A tryptophan on the last helix of the target, a bacterial BolA family transcriptional regulator, is the landmark of a site that also spans neighbouring strands and loops. The binder is a nanobody, with binding loops CDR1, CDR2 and CDR3 on a supporting framework. Every structure and binding effect here is a computed prediction, not a measurement.

Target: MMEPAAVQALIQAKIPDSLAIVADEAGDKEHFSADVISPSFEGLSRIQQHQLVYKALDGLVGGAIHALALRTWTPSRWASRA

Starting nanobody: QVQLVESGGGLVQAGGSLRLSCAASGATFSELIMTWFRQAPGKEREFVAAVREDGISTTYLPSVKGRFTISRDNAKNTVYLQMSSLKPEDTAVYYCGGLKVSYYSLRDQKYYWGQGTQVTVSS

A model of the two together, with the target as the first chain:
């Protein structure tokens, strides 16, 4: 089982220009929601952006991270949500 | 609940430097992700930089990376943006932001904004 903060740290270590915000909404340390913001997502499709995050997690999704509800953001789209 | 007050804006010539400060009150500063955004006239608000709670993990807009440095002083409840090698395109109102995260729900996150400080870079 992983803490949300550990998932955040792993994403940011592998995507060092990112801000990762992870929540354990079920409270079970297996099902996570994440917002990941990165300038490196500019010009990428949503699928490509998600692939970068899954690659950063190195196959942990489906294992230690049982499920991940993922949203990816460019910084400008993130700013607009506020 | 949380109040953010920016200072340090002004008029500066291209190539110059400026340091922005943002003082926080009304919440535990050490629990906030601190950010800088900017908005030029007629444009959408743009992310500039962020620093996580640990004061080490930083993220930058690519066009400012290497020129701007975000830092924080948790003892003073203050975040800084050191800007150097300024260009006319850096002209904007700069907003300090604080994000209180929730490890229980992305919906419970709270984002706080300052009033902004004007930075004008002349050629």

Numbering runs sequentially along each chain, not by an antibody scheme. Mutations are always in the binder.

## Trial 1

Q: With Arg52 to Asn, Leu99 to Ser and Ser102 to Lys, does the binder become less sticky?

A: Yes, much less, by prediction, so the starting design stays. In CDR2, Arg52 normally hydrogen-bonds to the target's Gln12 and Ala20 backbone. In CDR3, Leu99 rests against the target's Ile21 and Trp78, while Ser102 only grazes the surface. The variant has no reliable placement. A small polar serine may suit that hydrophobic patch poorly, but no mutation is isolated.

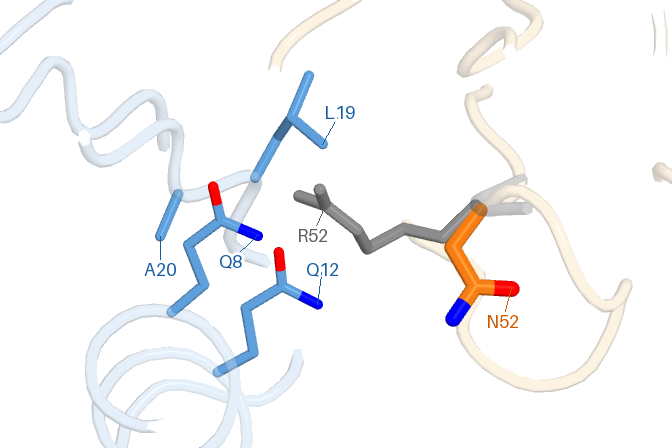
Arg52 to Asn, overlaid on the earlier pose near the target's Gln12, Leu19 and Ala20, with the old side chain gray, the new orange and target residues blue. These views use one predicted model apiece and draw its polar contacts as dashes; the text goes by what most predictions agree on, which may be fewer bonds.

## Trial 2

Q: What is the net effect of Ser102 to Asn alone?

A: A predicted gain, making this the best design so far. Asparagine merely brushes the target's Ala23, so its own contacts do not explain the result. Elsewhere, the binder's Glu44 gains a hydrogen bond to target Ser80, and its Leu106 reaches target Val22.

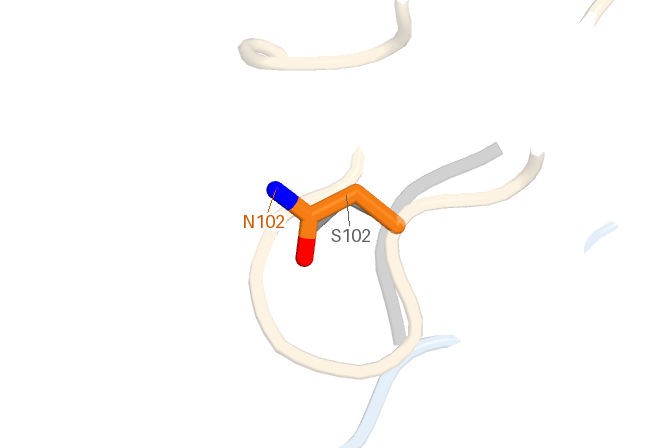
Ser102 to Asn, with no target residue near enough to draw.

## Trial 3

Q: Do Asn102 to Phe, Tyr103 to Leu and Leu106 to Ser render the binder less effective?

A: Yes, far less in the model, which finds no dependable arrangement. Among these CDR3 residues, Tyr103 had touched the target's Pro4, Ala5 and Gln8 and paired backbones with its Asp24. Leu106 had covered target strand residues Ile21 to Ala23, Ser33 and Ala34. Any of the mutations could be responsible.

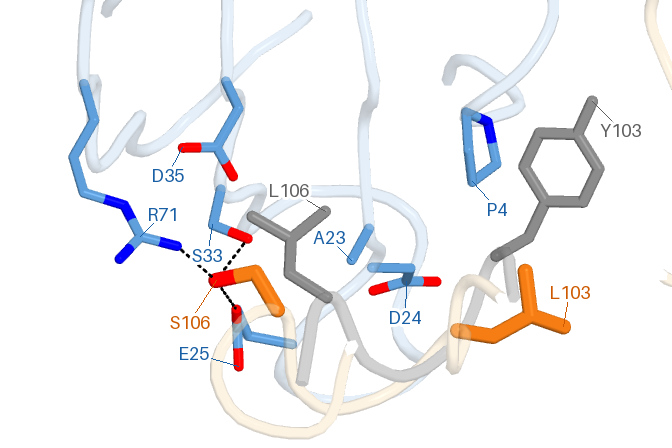
Leu106 to Ser and Tyr103 to Leu, near the target's Pro4, Ala23, Asp24 and Ser33.

## Trial 4

Q: How would Arg52 to Asn, Gln109 to Ser and Tyr111 to Glu change the interaction?

A: Hardly at all, the prediction says, and they are not kept. Asn52 gives up arginine's hydrogen bonds, and Ser109 loses a faint contact with target Ile21. In CDR3, Glu111 replaces tyrosine's hydrogen bond to target Arg81 with a salt bridge, a pairing of opposite charges. Gains and losses may cancel.

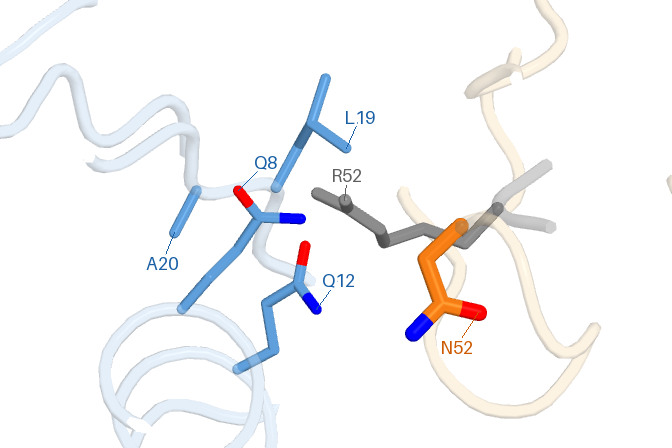
Arg52 to Asn, beside the target's Gln8, Gln12, Leu19 and Ala20.

## Trial 5

Q: Does the variant with Arg52 to Ser, Tyr104 to Arg and Gln109 to Asn gain or lose affinity?

A: It gains predicted affinity, and all three mutations carry forward. In CDR3, Arg104 hydrogen-bonds to the target's Asp24 backbone, where tyrosine made only glancing contact. A positive side chain plausibly suits this acidic loop. Ser52 and Asn109 touch little, while the binder's Lys65 gains a salt bridge with target Asp17. Arg52's hydrogen bonds appear dispensable.

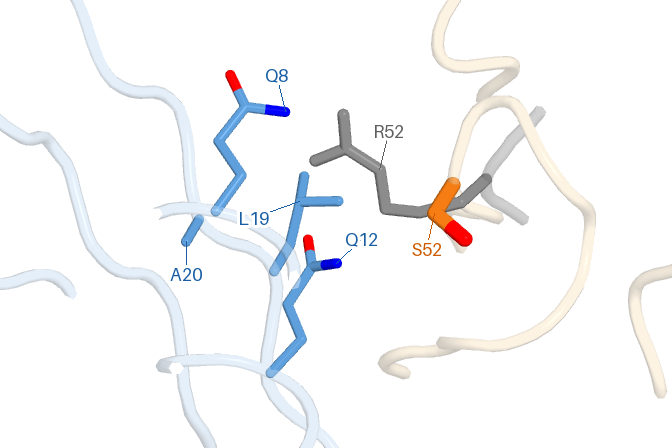
Arg52 to Ser, beside the target's Gln8, Gln12, Leu19 and Ala20.

## Trial 6

Q: What is the verdict on Leu32 to Phe, Glu53 to Gln and Tyr111 to Glu?

A: Beneficial, as computed, and this becomes the best design so far. Glu111 forms a salt bridge with target Arg81, where tyrosine now only leaned on target Ala82. In CDR2, Gln53 hydrogen-bonds to target Gln8, perhaps because an amide can donate as well as accept. Position 32, in CDR1, makes no lasting contact either way. The credit belongs to the set.

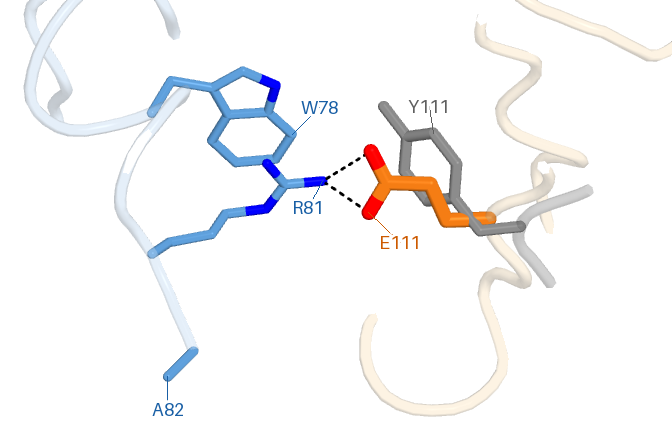
Tyr111 to Glu, with the target's Trp78, Arg81 and Ala82.

## Trial 7

Q: Do Ser57 to His, Leu99 to Val and Asn109 to Met make the binder less sticky?

A: Yes, predicted binding falls sharply. In CDR2, His57 trades serine's hydrogen bond to target Gln12 for bonds to the target's Pro16 and Ser18 backbone. Val99 and Met109 both touch target Ile21, but the binder's Val101 loses that contact, and its Phe47 leaves target Trp78. New contacts may come at the cost of hydrophobic fit.

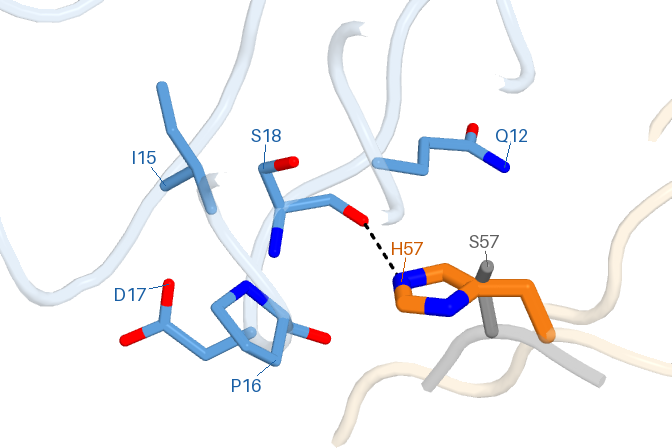
Ser57 to His, near the target's Gln12, Pro16 and Ser18.

## Trial 8

Q: What net effect follows from Ser57 to Ala, Tyr103 to Val and Leu106 to Gly?

A: Essentially none is predicted, and the best design so far stands. Ala57 still meets target Gln12, without the hydrogen bond. Val103 keeps its backbone pairing with target Asp24, and Gly106 its backbone bond to target Glu25, although leucine's broad packing is gone. Backbone contacts may carry much of this stretch.

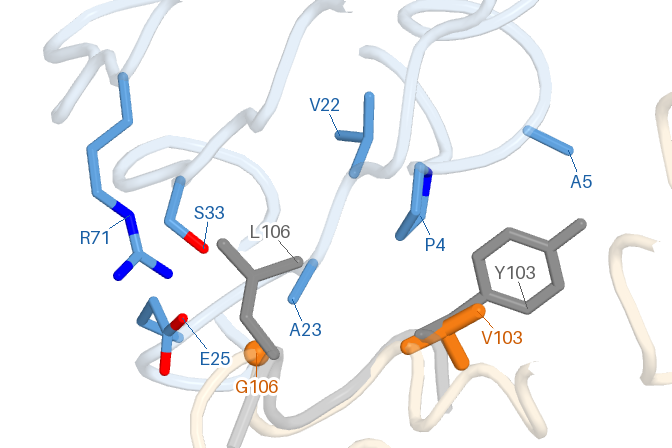
Leu106 to Gly and Tyr103 to Val, near the target's Pro4, Ala23, Glu25 and Ser33.

## Trial 9

Q: Is the binder less effective with Thr59 to Asn and Val101 to Trp?

A: Yes, it is predicted to be far less effective, with no trustworthy placement. Thr59, in CDR2, had hydrogen-bonded to the target backbone from Asp17 to Leu19, and Val101 had nestled against target Ile21. Asparagine may miss those bonds, or tryptophan may be too bulky.

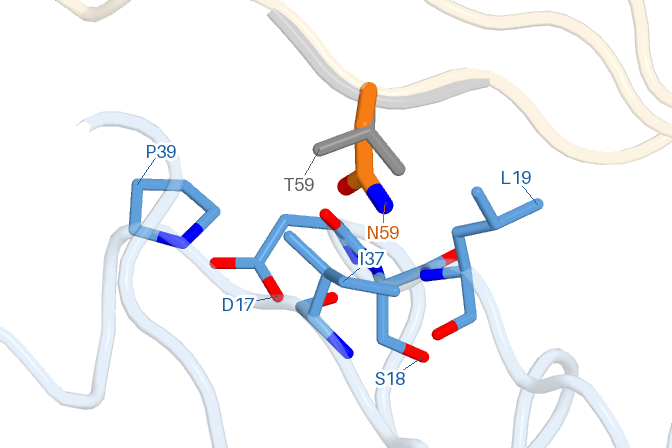
Thr59 to Asn, overlaid on the earlier pose near the target's Asp17, Ser18 and Leu19.

## Trial 10

Q: What would Tyr103 to Phe, Arg104 to Tyr and Ser105 to Asp do to the interaction?

A: They would weaken it greatly, by prediction, leaving the complex poorly defined. Arg104 had bonded to the target's Asp24 backbone, and Ser105 lay beside target Glu25. Removing a positive charge and adding a negative one near this acidic loop could cause repulsion, though losing Tyr103's hydroxyl may also matter.

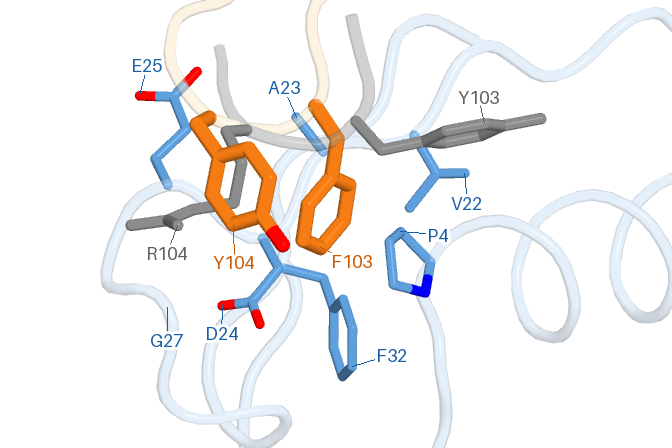
Tyr103 to Phe and Arg104 to Tyr, overlaid on the earlier pose near the target's Pro4, Asp24 and Glu25.

## Trial 11

Q: Is affinity gained or lost with Val101 to Thr, Asn102 to Ser and Leu106 to Ile?

A: Predicted affinity is lost. Polar Thr101 no longer holds target Ile21, and Ser102 makes no stable contact. Ile106 keeps the target's Ser33 and Ala34 but releases Ile21 to Ala23. Since glycine was tolerated at 106 in another combination, position 101 is a reasonable suspect, though unproven.

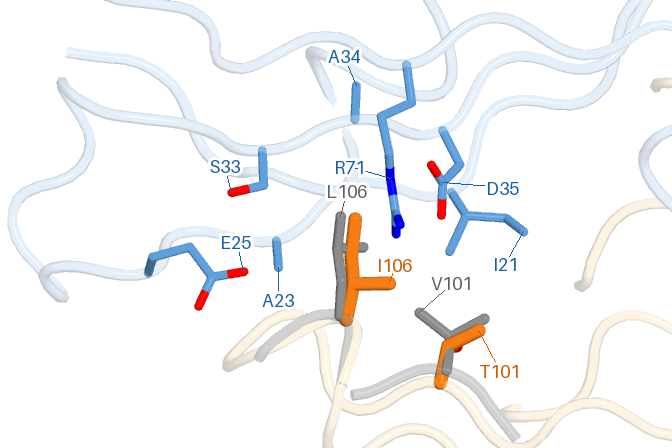
Leu106 to Ile and Val101 to Thr, near the target's Ile21, Ala23, Ser33 and Ala34.

## Trial 12

Q: How should we judge Asn102 to Ser with Asn109 to Tyr?

A: As strongly detrimental in the model. Ser102 remains marginal, while Tyr109 presses against target Ile21. Elsewhere, the binder's Arg45 and Thr59 lose hydrogen bonds to the target backbone. The large ring may shift the binder, although reversing the earlier gain at 102 could contribute.

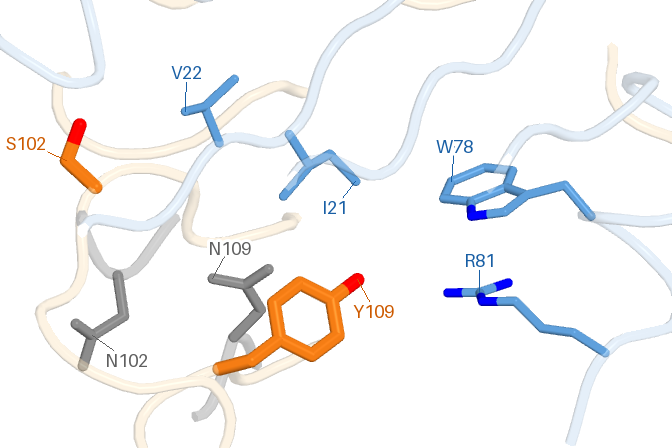
Asn109 to Tyr and Asn102 to Ser, near the target's Ile21, Val22, Trp78 and Arg81.

## Trial 13

Q: With Ser57 to Ala and Asn102 to Leu, is the binder less sticky?

A: No, it is predicted to be stickier, and both mutations carry forward. Ala57 sits against target Gln12 without serine's hydrogen bond, and Leu102 has no persistent target contact. The binder's Ile33, in CDR1, gains target Ile21, while its Thr59 loses some backbone bonds. These contacts do not clearly explain the gain.

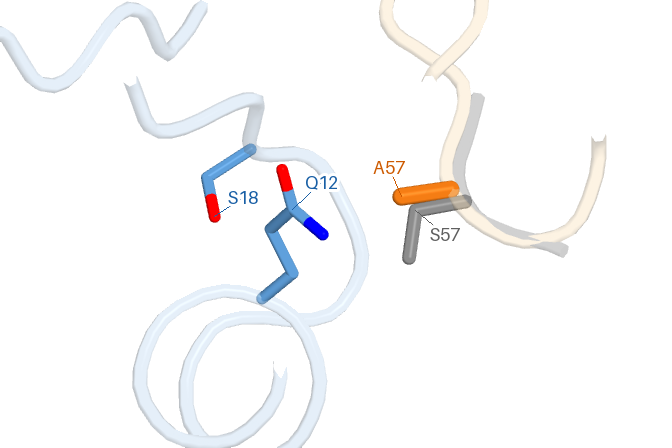
Ser57 to Ala, beside the target's Gln12 and Ser18.

## Trial 14

Q: What is the net result of Gln53 to Met, Leu99 to Trp and Ser105 to Phe?

A: A large predicted loss, with no convincing complex. Methionine cannot reproduce Gln53's hydrogen bond to target Gln8. Bulky rings also replace Leu99, against target Ile21, and Ser105, against target Glu25. Crowding is plausible, but the causes cannot be separated.

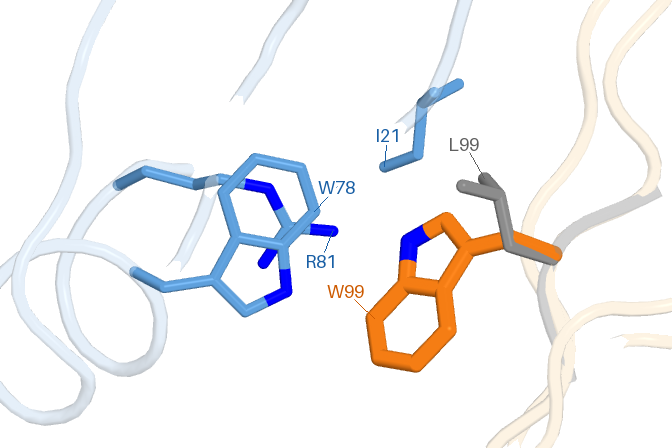
Leu99 to Trp, overlaid on the earlier pose near the target's Ile21, Trp78 and Arg81.

## Trial 15

Q: Does Glu111 to Ser make the binder less effective?

A: Yes, far less, according to the prediction. The salt bridge with target Arg81 disappears, and short, uncharged serine offers no replacement. Because this mutation stands alone, it is the clearest evidence that this design depends on reaching Arg81.

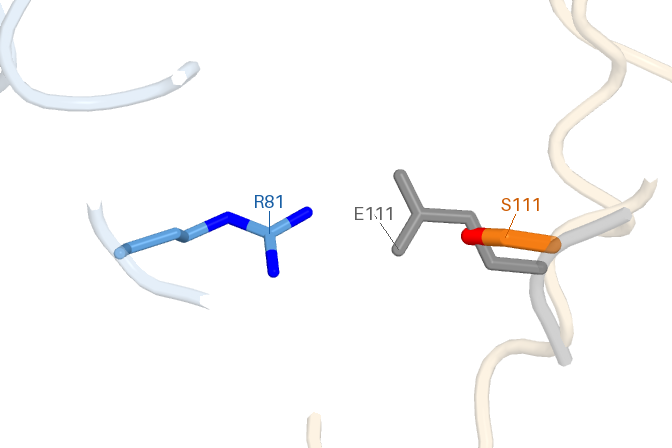
Glu111 to Ser, with the target's Arg81.

## Trial 16

Q: How would Thr58 to Ala alter the interaction?

A: It likely would not, as modelled, and it is not kept. Both residues at this CDR2 position only skim the target's Pro16, Asp17 and Ser18, suggesting that the side chain contributes little.

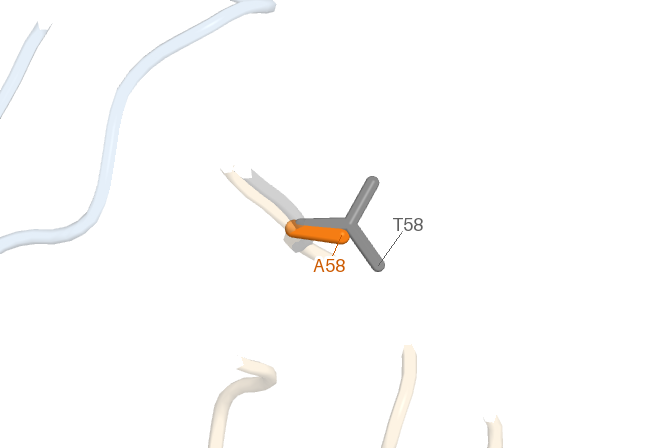
Thr58 to Ala, with no target residue near enough to draw.

## Trial 17

Q: Do Ile33 to Val, Val51 to Pro and Thr59 to Asn raise or lower affinity?

A: They lower predicted affinity greatly, and no reliable placement emerges. Ile33 had covered the target's Leu19 and Ile21, and Thr59 had bonded to its Asp17 backbone. Val51 made little contact, but proline could distort the start of CDR2. Both variants with Asn59 fare poorly, though neither isolates it.

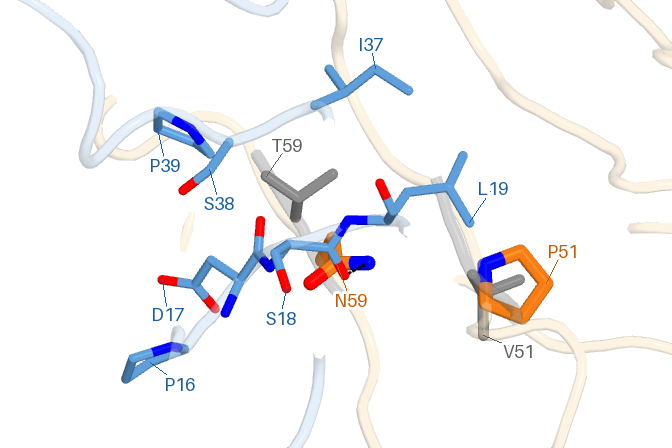
Thr59 to Asn and Val51 to Pro, near the target's Asp17, Ser18 and Leu19.

## What this target wants

The best design overall comes from trial 13 and is predicted to bind far better than the start. It carries Leu32 to Phe, Arg52 to Ser, Glu53 to Gln, Ser57 to Ala, Ser102 to Leu, Tyr104 to Arg, Gln109 to Asn and Tyr111 to Glu.

Final nanobody: QVQLVESGGGLVQAGGSLRLSCAASGATFSEFIMTWFRQAPGKEREFVAAVSQDGIATTYLPSVKGRFTISRDNAKNTVYLQMSSLKPEDTAVYYCGGLKVLYRSLRDNKEYWGQGTQVTVSS

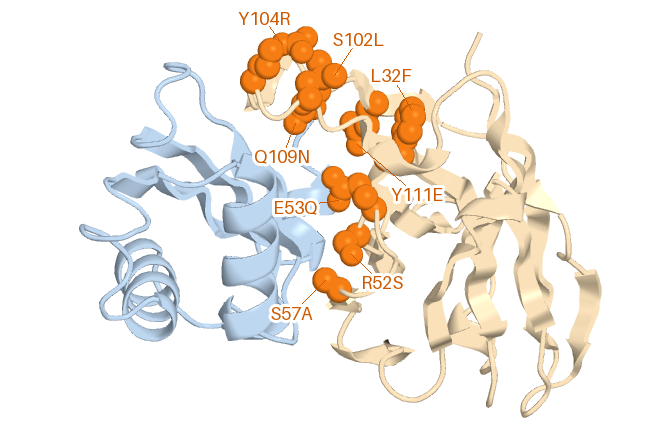
The final complex, target pale blue and binder pale orange, with side chains that differ from the start as orange spheres.

The predictions most clearly favor glutamate at binder position 111, facing target Arg81. They also favor medium-sized hydrophobic residues around the target's Leu19 and Ile21, supplied by Ile33, Leu99 and nearby Val101. The framework's Phe37 and Phe47 cover the target helix bearing Trp78.

At the polar edges, the favored binder has Gln53 for target Gln8, a small residue at 57 against target Gln12, Thr59 along the target's Asp17 backbone, and Arg104 near the acidic loop. Tyr103 pairs backbones with target Asp24 and Leu106 covers the strands, though both can shrink in one combination.

The predictions disfavor serine at 111 and, less certainly because those mutations came in groups, bulky rings or polar residues at 99 and 101, large side chains at 109, asparagine at 59, and added negative charge beside the target's Asp24 and Glu25.